# Side-chain changes in a nanobody directed at a Paenibacillus DUF2442 protein

The nanobody covers a surface of the Paenibacillus DUF2442 domain-containing protein where acidic loops border the hydrophobic side chains of a helix and a strand. All structures and binding changes described here come from a computational model that assesses predicted interfaces, and none is measured.

Target sequence: MNELRAVAIGPDRTEIVVGFGTNEELAAWYRSEVEVSEEEWADYTVSDFPLDKKLEWEDAGEMTLRELVADCSDFPIIAGWED

Starting nanobody: QVQLQESGGGLVQPGGSLRLSCAASGFTSRIFGMRWYRQAPGEEREFVAFIKFSGDTTNYADSVKGRFTISRDNGKNTLYLQMNSLKPEDTAVYFCVARVAYGRDSWGQGTQVTVSS

Structure prediction before any mutation:
Amino acid sequence: MNELRAVAIGPDRTEIVVGFGTNEELAAWYRSEVEVSEEEWADYTVSDFPLDKKLEWEDAGEMTLRELVADCSDFPIIAGWED
Amino acid sequence: QVQLQESGGGLVQPGGSLRLSCAASGFTSRIFGMRWYRQAPGEEREFVAFIKFSGDTTNYADSVKGRFTISRDNGKNTLYLQMNSLKPEDTAVYFCVARVAYGRDSWGQGTQVTVSS
Repeated sequence: MNELRAVAIGPDRTEIVVGFGTNEELAAWYRSEVEVSEEEWADYTVSDFPLDKKLEWEDAGEMTLRELVADCSDFPIIAGWED
Repeated sequence: QVQLQESGGGLVQPGGSLRLSCAASGFTSRIFGMRWYRQAPGEEREFVAFIKFSGDTTNYADSVKGRFTISRDNGKNTLYLQMNSLKPEDTAVYFCVARVAYGRDSWGQGTQVTVSS
């Protein structure tokens, strides 16, 4: 059973991908969506990001990432970034 | 691709009201929320209001709280900004903004609001 989850992807400024599946599956989707070259990818990391932690989101205010993306019906998505 | 077209701007006296509309097309299930921003001459763009795509959560800049109301229709294709108790300081070009994904905003062309006696 796959649960909705989020991963932070990137070298410095990470983009937050929300979706179903493994880190590898979400990363593969991200690579095709953003067209990251093989050379660039060598420096990227993929790490878990909390769906249910209350955080401040630009313009939207304080809520969980799960709440922020609750309107979406198609996944994966790029939902934000982390500095 | 999301396309946005604002309307409803114009000239209004202080204390007056105006309702802006934003017609949106090309929406996908990847839209998180919609926003109004404004830009006065010689100033940076300024956040005005946010609404989640579902319409159930809103947020406002302090300068407009209690005076402006963001809303959207049941079809999720039109965004509104009701502006009451307008002040000269509200004079700006108002932009409708849809965030397809973070860092991937779609902006309208803007509609001019002028508050002057």

Numbering is sequential along each chain and follows no antibody scheme. The nanobody's CDR1 loop reaches the target's Val69, Cys72 to Asp74, Ile77 and Ala79, CDR2 meets target Asp71, and CDR3 pairs with the backbone of target Ile78. Framework and CDR residues together surround target Asp59. Each design is made from the current lead, initially the starting nanobody, and compared with it.

## 1. S29I, R35N and G103A

The binder's Ser29 touches target Ser73 and hydrogen-bonds to Asp74, its Arg35 forms a salt bridge with target Asp59, and its Gly103 grazes target Trp81. These changes leave the predicted hold on the target much looser. No reliable pose emerges, so the cause cannot be located.

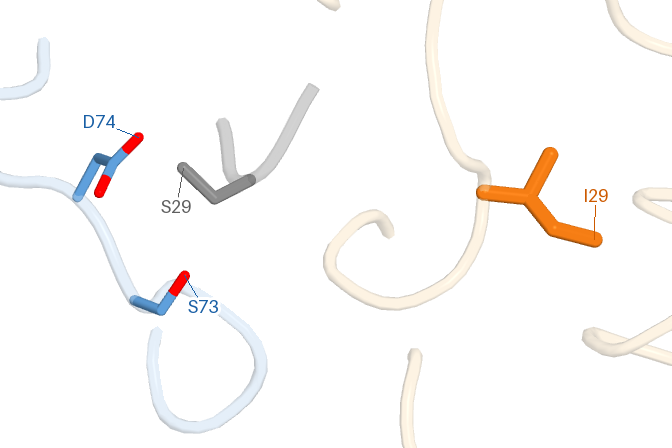
S29I overlaid on the earlier pose near target Ser73 and Asp74, with the old side chain gray, the new one orange and target residues blue. Here and below, any dashes link polar atoms that lie close in one sampled model; some don't hold up in repeat predictions, and the text doesn't count them.

## 2. R30M and R99Y

Binder Arg30 rests on target Ile77, while binder Arg99 pairs with target Glu58. Given these changes, the design is expected to fall far short of the current lead in binding. Its placement is uncertain, but removing positive charge may be costly against so acidic a surface.

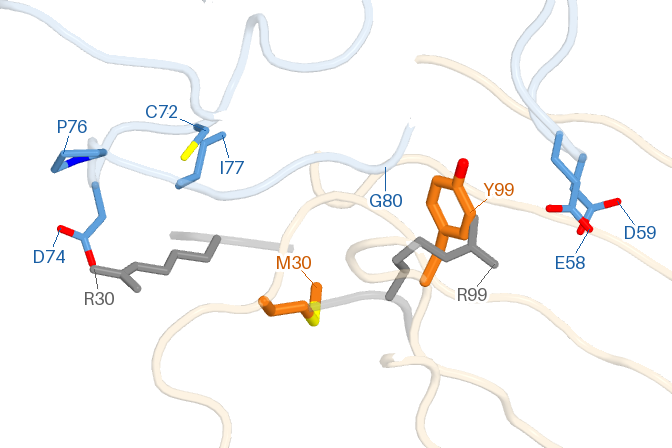
R30M and R99Y with target Glu58, Asp59, Asp74 and Ile77.

## 3. I31W

Binder Ile31 only brushes target Asp71 and Cys72. The change is predicted to weaken binding. The model settles on no arrangement, and such marginal contacts do not explain the loss.

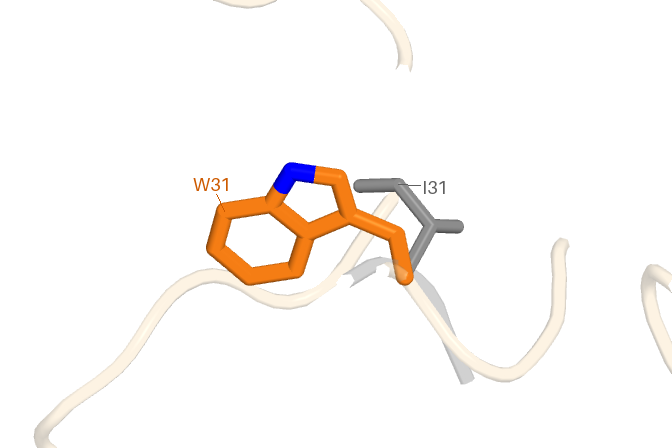
I31W overlaid on the earlier pose, with no target residue near enough to draw.

## 4. S29R, R30K and F50Y

Binder Ser29 and Arg30 lie along the target's Ser73, Asp74 and Ile77, and binder Phe50 covers target Asp59 and Ala60. The changes leave the modelled hold looser. No dependable pose results, although extra positive charge is apparently not sufficient in itself.

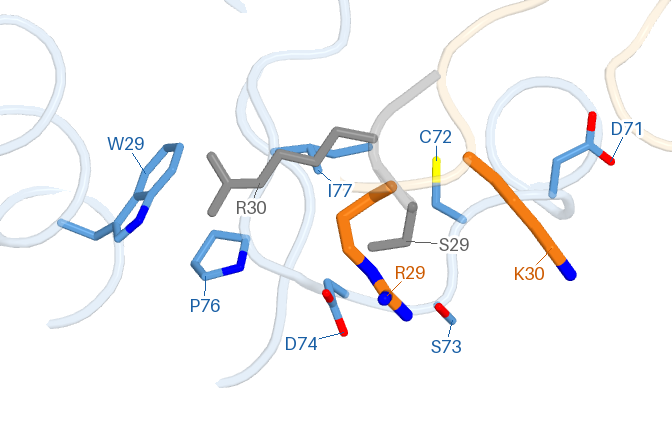
S29R and R30K overlaid on the earlier pose near target Ser73, Asp74 and Ile77.

## 5. S54R, R99Y and R104V

Binder Ser54 hydrogen-bonds to target Asp71, binder Arg99 pairs with target Glu58, and binder Arg104 has no lasting partner. The design is expected to bind far less well than the current lead. Its pose is unresolved, and the recurrence of R99Y casts suspicion on that change without isolating it.

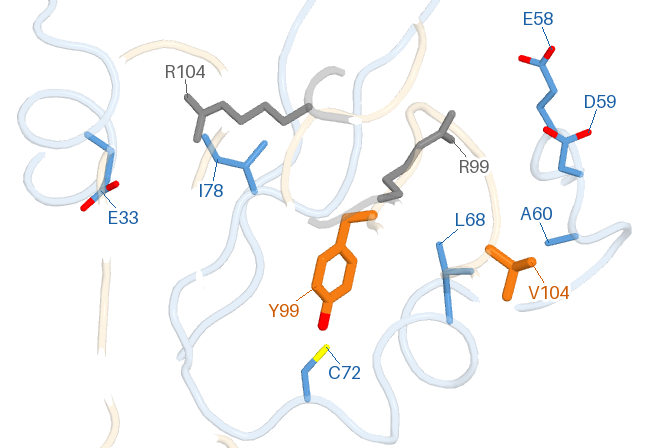
R99Y and R104V with target Glu33, Glu58, Asp59 and Ile78.

## 6. F53M and N59T

Binder Phe53 lies against target Asp71, and binder Asn59 hydrogen-bonds to the backbone of target Asp59. The computed effect is to weaken binding sharply. No trustworthy complex appears, but the shorter threonine may fail to reach that backbone.

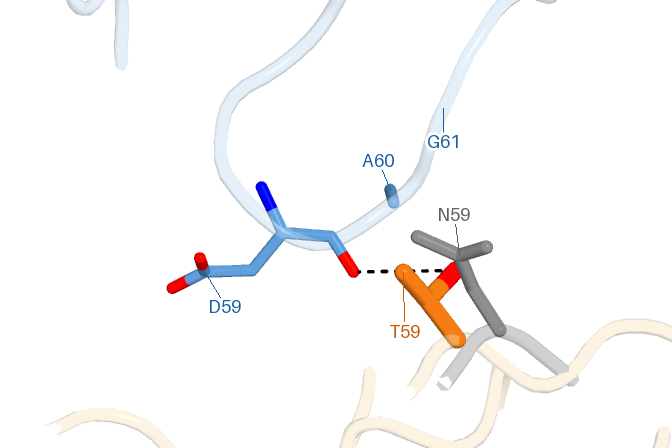
N59T beside target Asp59, Ala60 and Gly61.

## 7. S29F and R99F

Aromatic rings replace binder Ser29, hydrogen-bonded to target Asp74, and binder Arg99, paired with target Glu58. They leave the predicted grip looser. The pose is again uncertain, though phenylalanine could reproduce neither side-chain interaction.

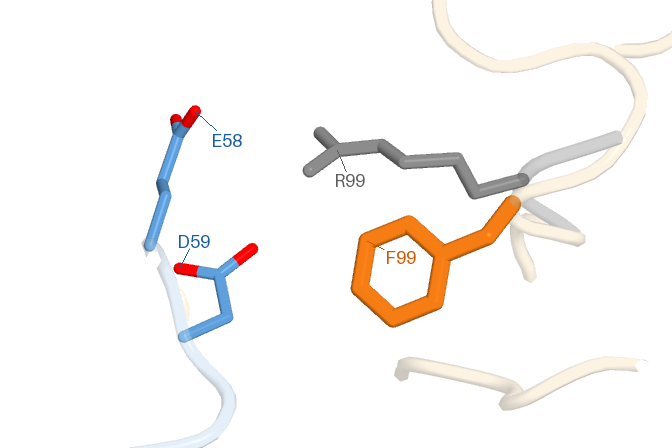
R99F overlaid on the earlier pose near target Glu58 and Asp59.

## 8. R35L and Y102R

Binder Arg35 bonds to target Asp59 and the Glu58 backbone, while binder Tyr102 pairs backbone to backbone with target Ile78. Given these changes, the design is expected to surpass the current lead in binding, and it takes its place.

Leu35 packs against target Asp59. Arg102 keeps the backbone pairing, leans on target Ile78 and adds a salt bridge to target Glu15. Elsewhere, binder Lys52 gains a salt bridge to target Asp71, while binder Arg99 loses its own to Glu58. Moving a positive charge to the CDR3 tip plausibly makes better use of the acidic surface, but neither change is tested alone.

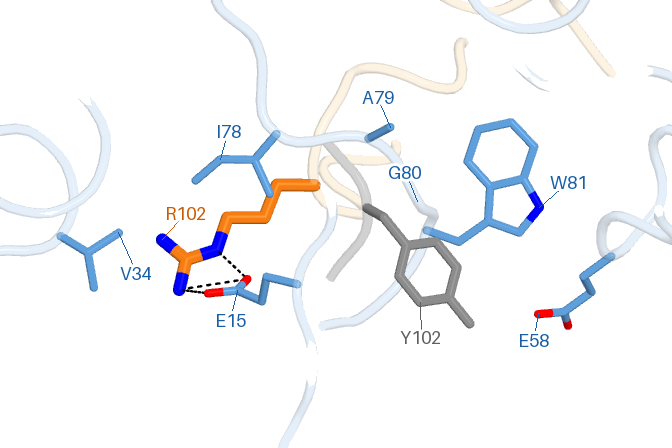
Y102R with target Glu15, Ile78 and Trp81.

## 9. K52R, S54I and G103F

Binder Lys52 caps the target helix at Glu67 and Leu68 and, like binder Ser54, bonds to target Asp71. Binder Gly103 skims target Gly80 and Trp81. The changes are predicted to weaken binding.

The nanobody adopts a different pose, with Arg52 at the backbone of target Glu58, Ile54 on target Leu68, Val69, Ile77 and Ala79, and Phe103 lacking a steady partner. The new hydrophobic packing seemingly cannot repay the lost polar anchorage.

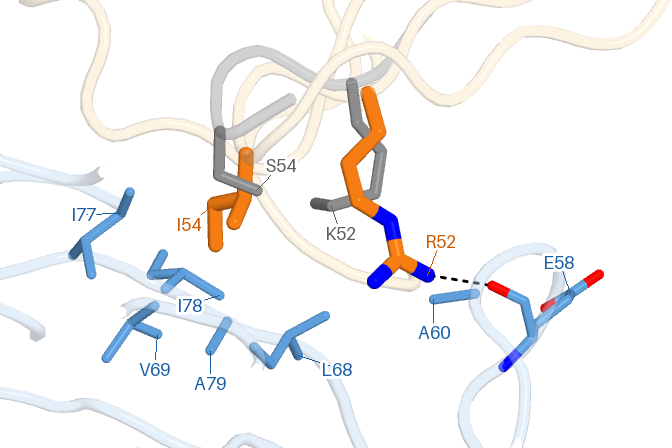
K52R and S54I, with the old binder overlaid on the new pose, near target Glu58, Leu68, Val69 and Ile77.

## 10. S29Y

In the current lead, binder Ser29 pairs with the backbone of target Ser73 and touches Asp74. Tyrosine leaves the predicted hold much looser. No reliable pose is found, perhaps because CDR1, with its present side chains, cannot adjust to the ring.

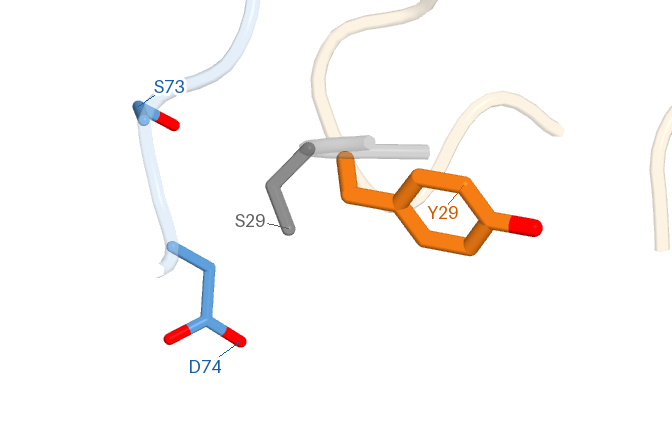
S29Y overlaid on the earlier pose near target Ser73 and Asp74.

## 11. R30S, F32L and F53S

Binder Arg30 engages target Asp74, Pro76 and Ile77, binder Phe32 covers the hydrophobic patch around target Val69, and binder Phe53 lies on target Asp71. The design is expected roughly to equal the current lead in binding, and is not carried forward.

Ser30 hydrogen-bonds to target Ser73 and Asp74, Leu32 hardly reaches the patch, and Ser53 still touches target Asp71. Binder Arg102 switches from target Glu15 to Glu33. The new polar contacts may offset the thinner packing.

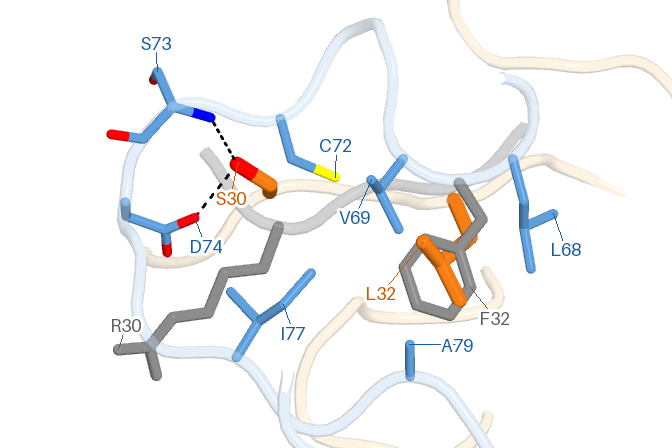
F32L and R30S with target Val69, Cys72, Ser73 and Asp74.

## 12. R30S, F32L and T57I

The same changes to binder Arg30 and Phe32 now accompany replacement of binder Thr57, which grazes target Met63. Their computed effect is to strengthen binding, and this design becomes the current lead.

Ser30 makes only light contact, Leu32 settles on target Leu68 and Val69, and Ile57 packs against target Met63 and Glu67. Isoleucine probably suits the methionine better than polar threonine does, although retaining Phe53 could also explain the difference from design 11.

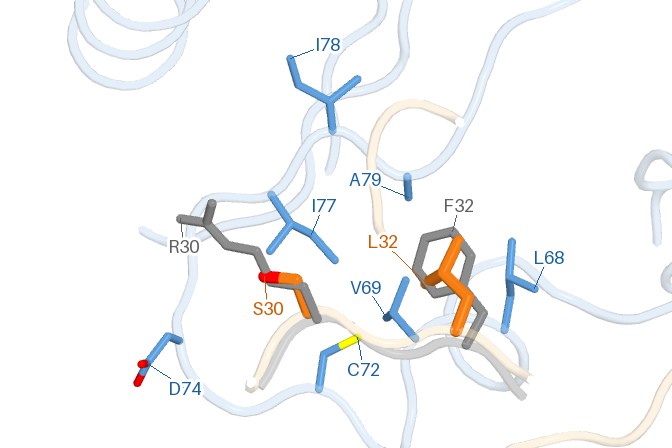
F32L and R30S with target Leu68, Val69, Cys72 and Ile77.

## 13. S30G and R99N

Binder Ser30 brushes target Cys72 and Ile77. Binder Arg99 now forms a salt bridge with target Asp59 and bonds to the Glu58 backbone. The changes leave the modelled hold looser.

Gly30 hardly touches the target, Asn99 has no stable contact, and binder Ser29 loses its bond to target Ser73. Asparagine is probably too short, and lacks the charge, to stand in for arginine, though glycine may also loosen CDR1.

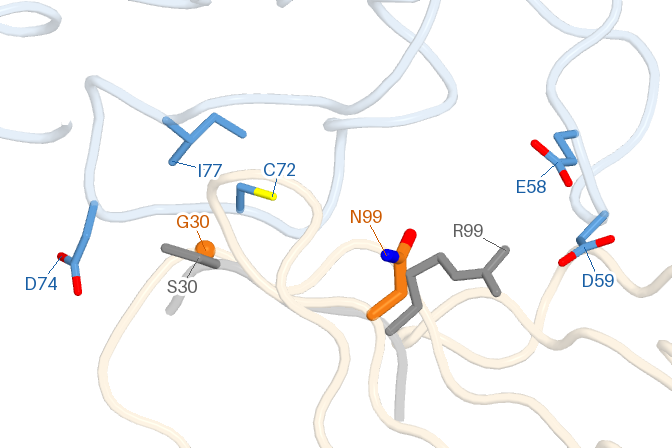
R99N and S30G with target Glu58, Asp59, Cys72 and Ile77.

## 14. S29Y

Binder Ser29 contacts target Ser73 and Asp74 in the current lead. Given tyrosine here, the design is expected to surpass that lead in binding, and replaces it.

Tyr29 itself only skims target Asp74, but binder Ser30 now packs on target Cys72 and hydrogen-bonds to Ser73 and Asp74. The benefit therefore appears indirect, through a reseated loop. The same change fares badly in design 10, before R30S, F32L and T57I, so its value depends on the surrounding sequence.

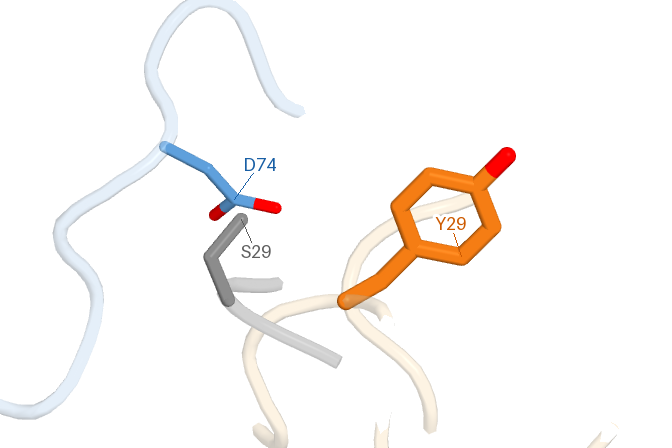
S29Y beside target Asp74, with the old binder overlaid on the new pose.

## 15. L32F and N59R

Binder Leu32 sits on target Leu68, Val69 and Ala79, and binder Asn59 bonds to the backbone of target Asp59. The changes are predicted to weaken binding.

Phe32 extends the packing to target Cys72 and Ile77, while Arg59 lies on target Ala60 and Gly61 without the hydrogen bond. Losing that bond may outweigh the broader contact, or the ring may crowd the reseated loop.

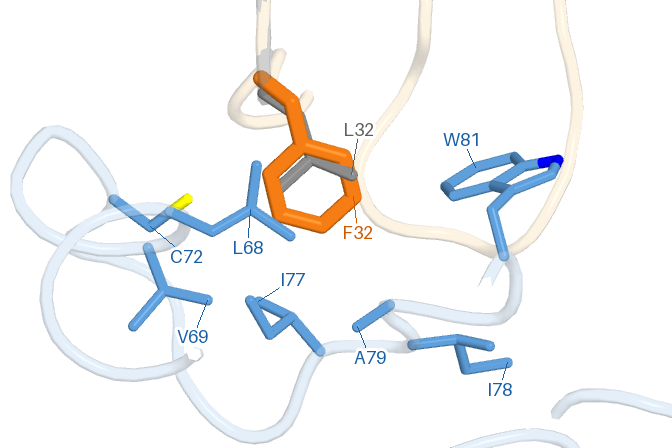
L32F with target Leu68, Val69, Cys72, Ile77 and Ala79.

## 16. L35I, F50L and A101L

Binder Leu35 and Phe50 flank target Asp59, while binder Ala101 touches target Ile77 and pairs with the Ile78 backbone. The changes leave the predicted hold far looser. No credible pose remains, suggesting that shape matters at these sites even when hydrophobic character is kept.

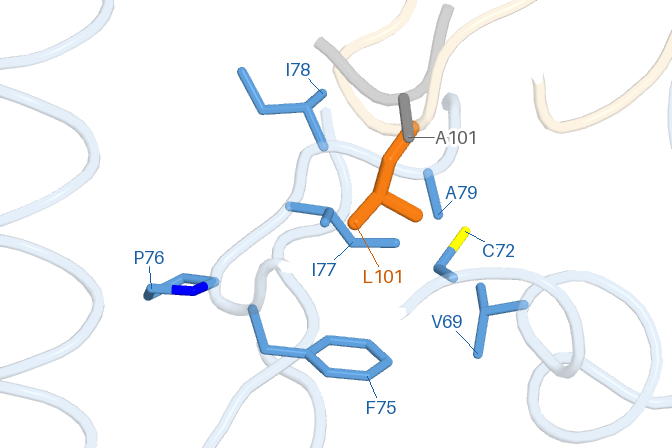
A101L overlaid on the earlier pose near target Cys72, Ile77 and Ile78.

## 17. S54Y

Binder Ser54 hydrogen-bonds to target Asp71 through both backbone and side chain. The design is expected to bind about as well as the current lead, which stays.

Tyr54 keeps the backbone bond and packs on target Asp71, while binder Ile57 loses touch with target Met63. Ring packing seems to compensate for what is lost.

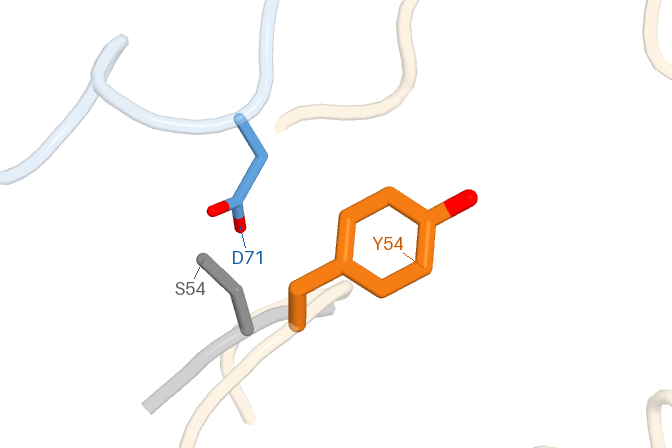
S54Y beside target Asp71.

## 18. A101M

Binder Ala101 rests on target Ile77 and pairs with the Ile78 backbone. The computed effect of methionine is to weaken binding greatly.

Met101 still touches target Ile77, but the backbone pairing disappears, and binder Arg102 loses its contacts with target Trp29 and Asp74. A larger side chain probably pushes CDR3 off the strand, which would also fit leucine in design 16.

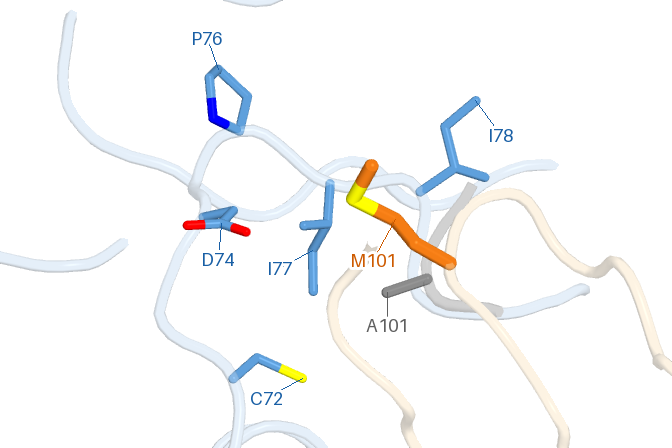
A101M with target Asp74, Ile77 and Ile78.

## 19. L32P, L35D and F50Y

Binder Leu32 lies on the patch around target Val69, and binder Leu35 and Phe50 adjoin target Asp59. The changes leave the predicted hold much looser. No pose is dependable, but Asp35 could repel target Asp59, and proline could distort CDR1.

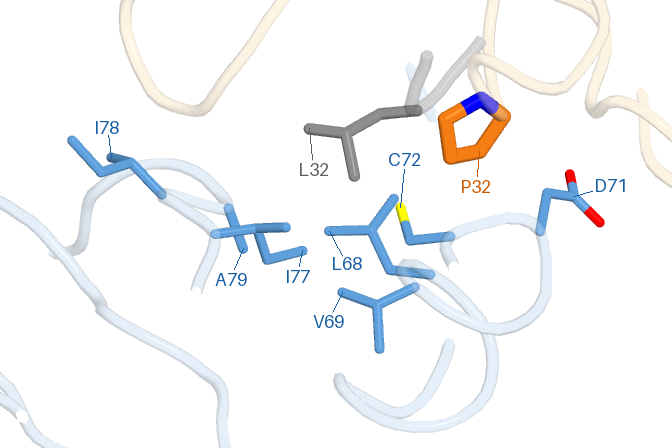
L32P overlaid on the earlier pose near target Leu68, Val69 and Ala79.

## The preferred design and what the target asks of a binder

Design 14 is the best overall, carrying S29Y, R30S, F32L, R35L, T57I and Y102R. Its interface is modelled with confidence, and it is predicted to bind far better than the starting nanobody.

Final nanobody: QVQLQESGGGLVQPGGSLRLSCAASGFTYSILGMLWYRQAPGEEREFVAFIKFSGDITNYADSVKGRFTISRDNGKNTLYLQMNSLKPEDTAVYFCVARVARGRDSWGQGTQVTVSS

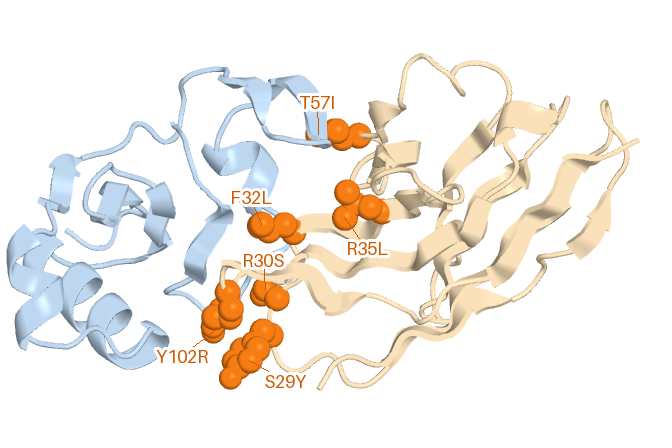
The whole final complex, with the target pale blue, the binder pale orange and side chains that differ from the start as orange spheres.

The predictions favor long, positive side chains placed at particular acidic sites: binder Lys52 at target Asp71, binder Arg99 at target Asp59, and binder Arg102 at target Glu33 and Asp74. They favor aliphatic packing from binder Leu32 on target Leu68, Val69 and Ala79, and from binder Ile57 on target Met63. Around target Asp59, the lead keeps the binder's Leu35, the aromatic Tyr37, Phe47 and Phe50, and the hydrogen-bonding Asn59.

Small residues appear to let the loops approach closely, with binder Ala101 pairing to the target strand at Ile78 and binder Ser30 bonding to target Ser73 and Asp74. The backbones of binder positions 53 and 54 hold target Asp71, and position 54 accepts serine or tyrosine.

The predictions argue against bulk at binder position 101 and, less directly, against removing Arg99 or Asn59 or placing an acid at position 35. Tyrosine at position 29 is favored only once the changes at positions 30, 32 and 57 are in place.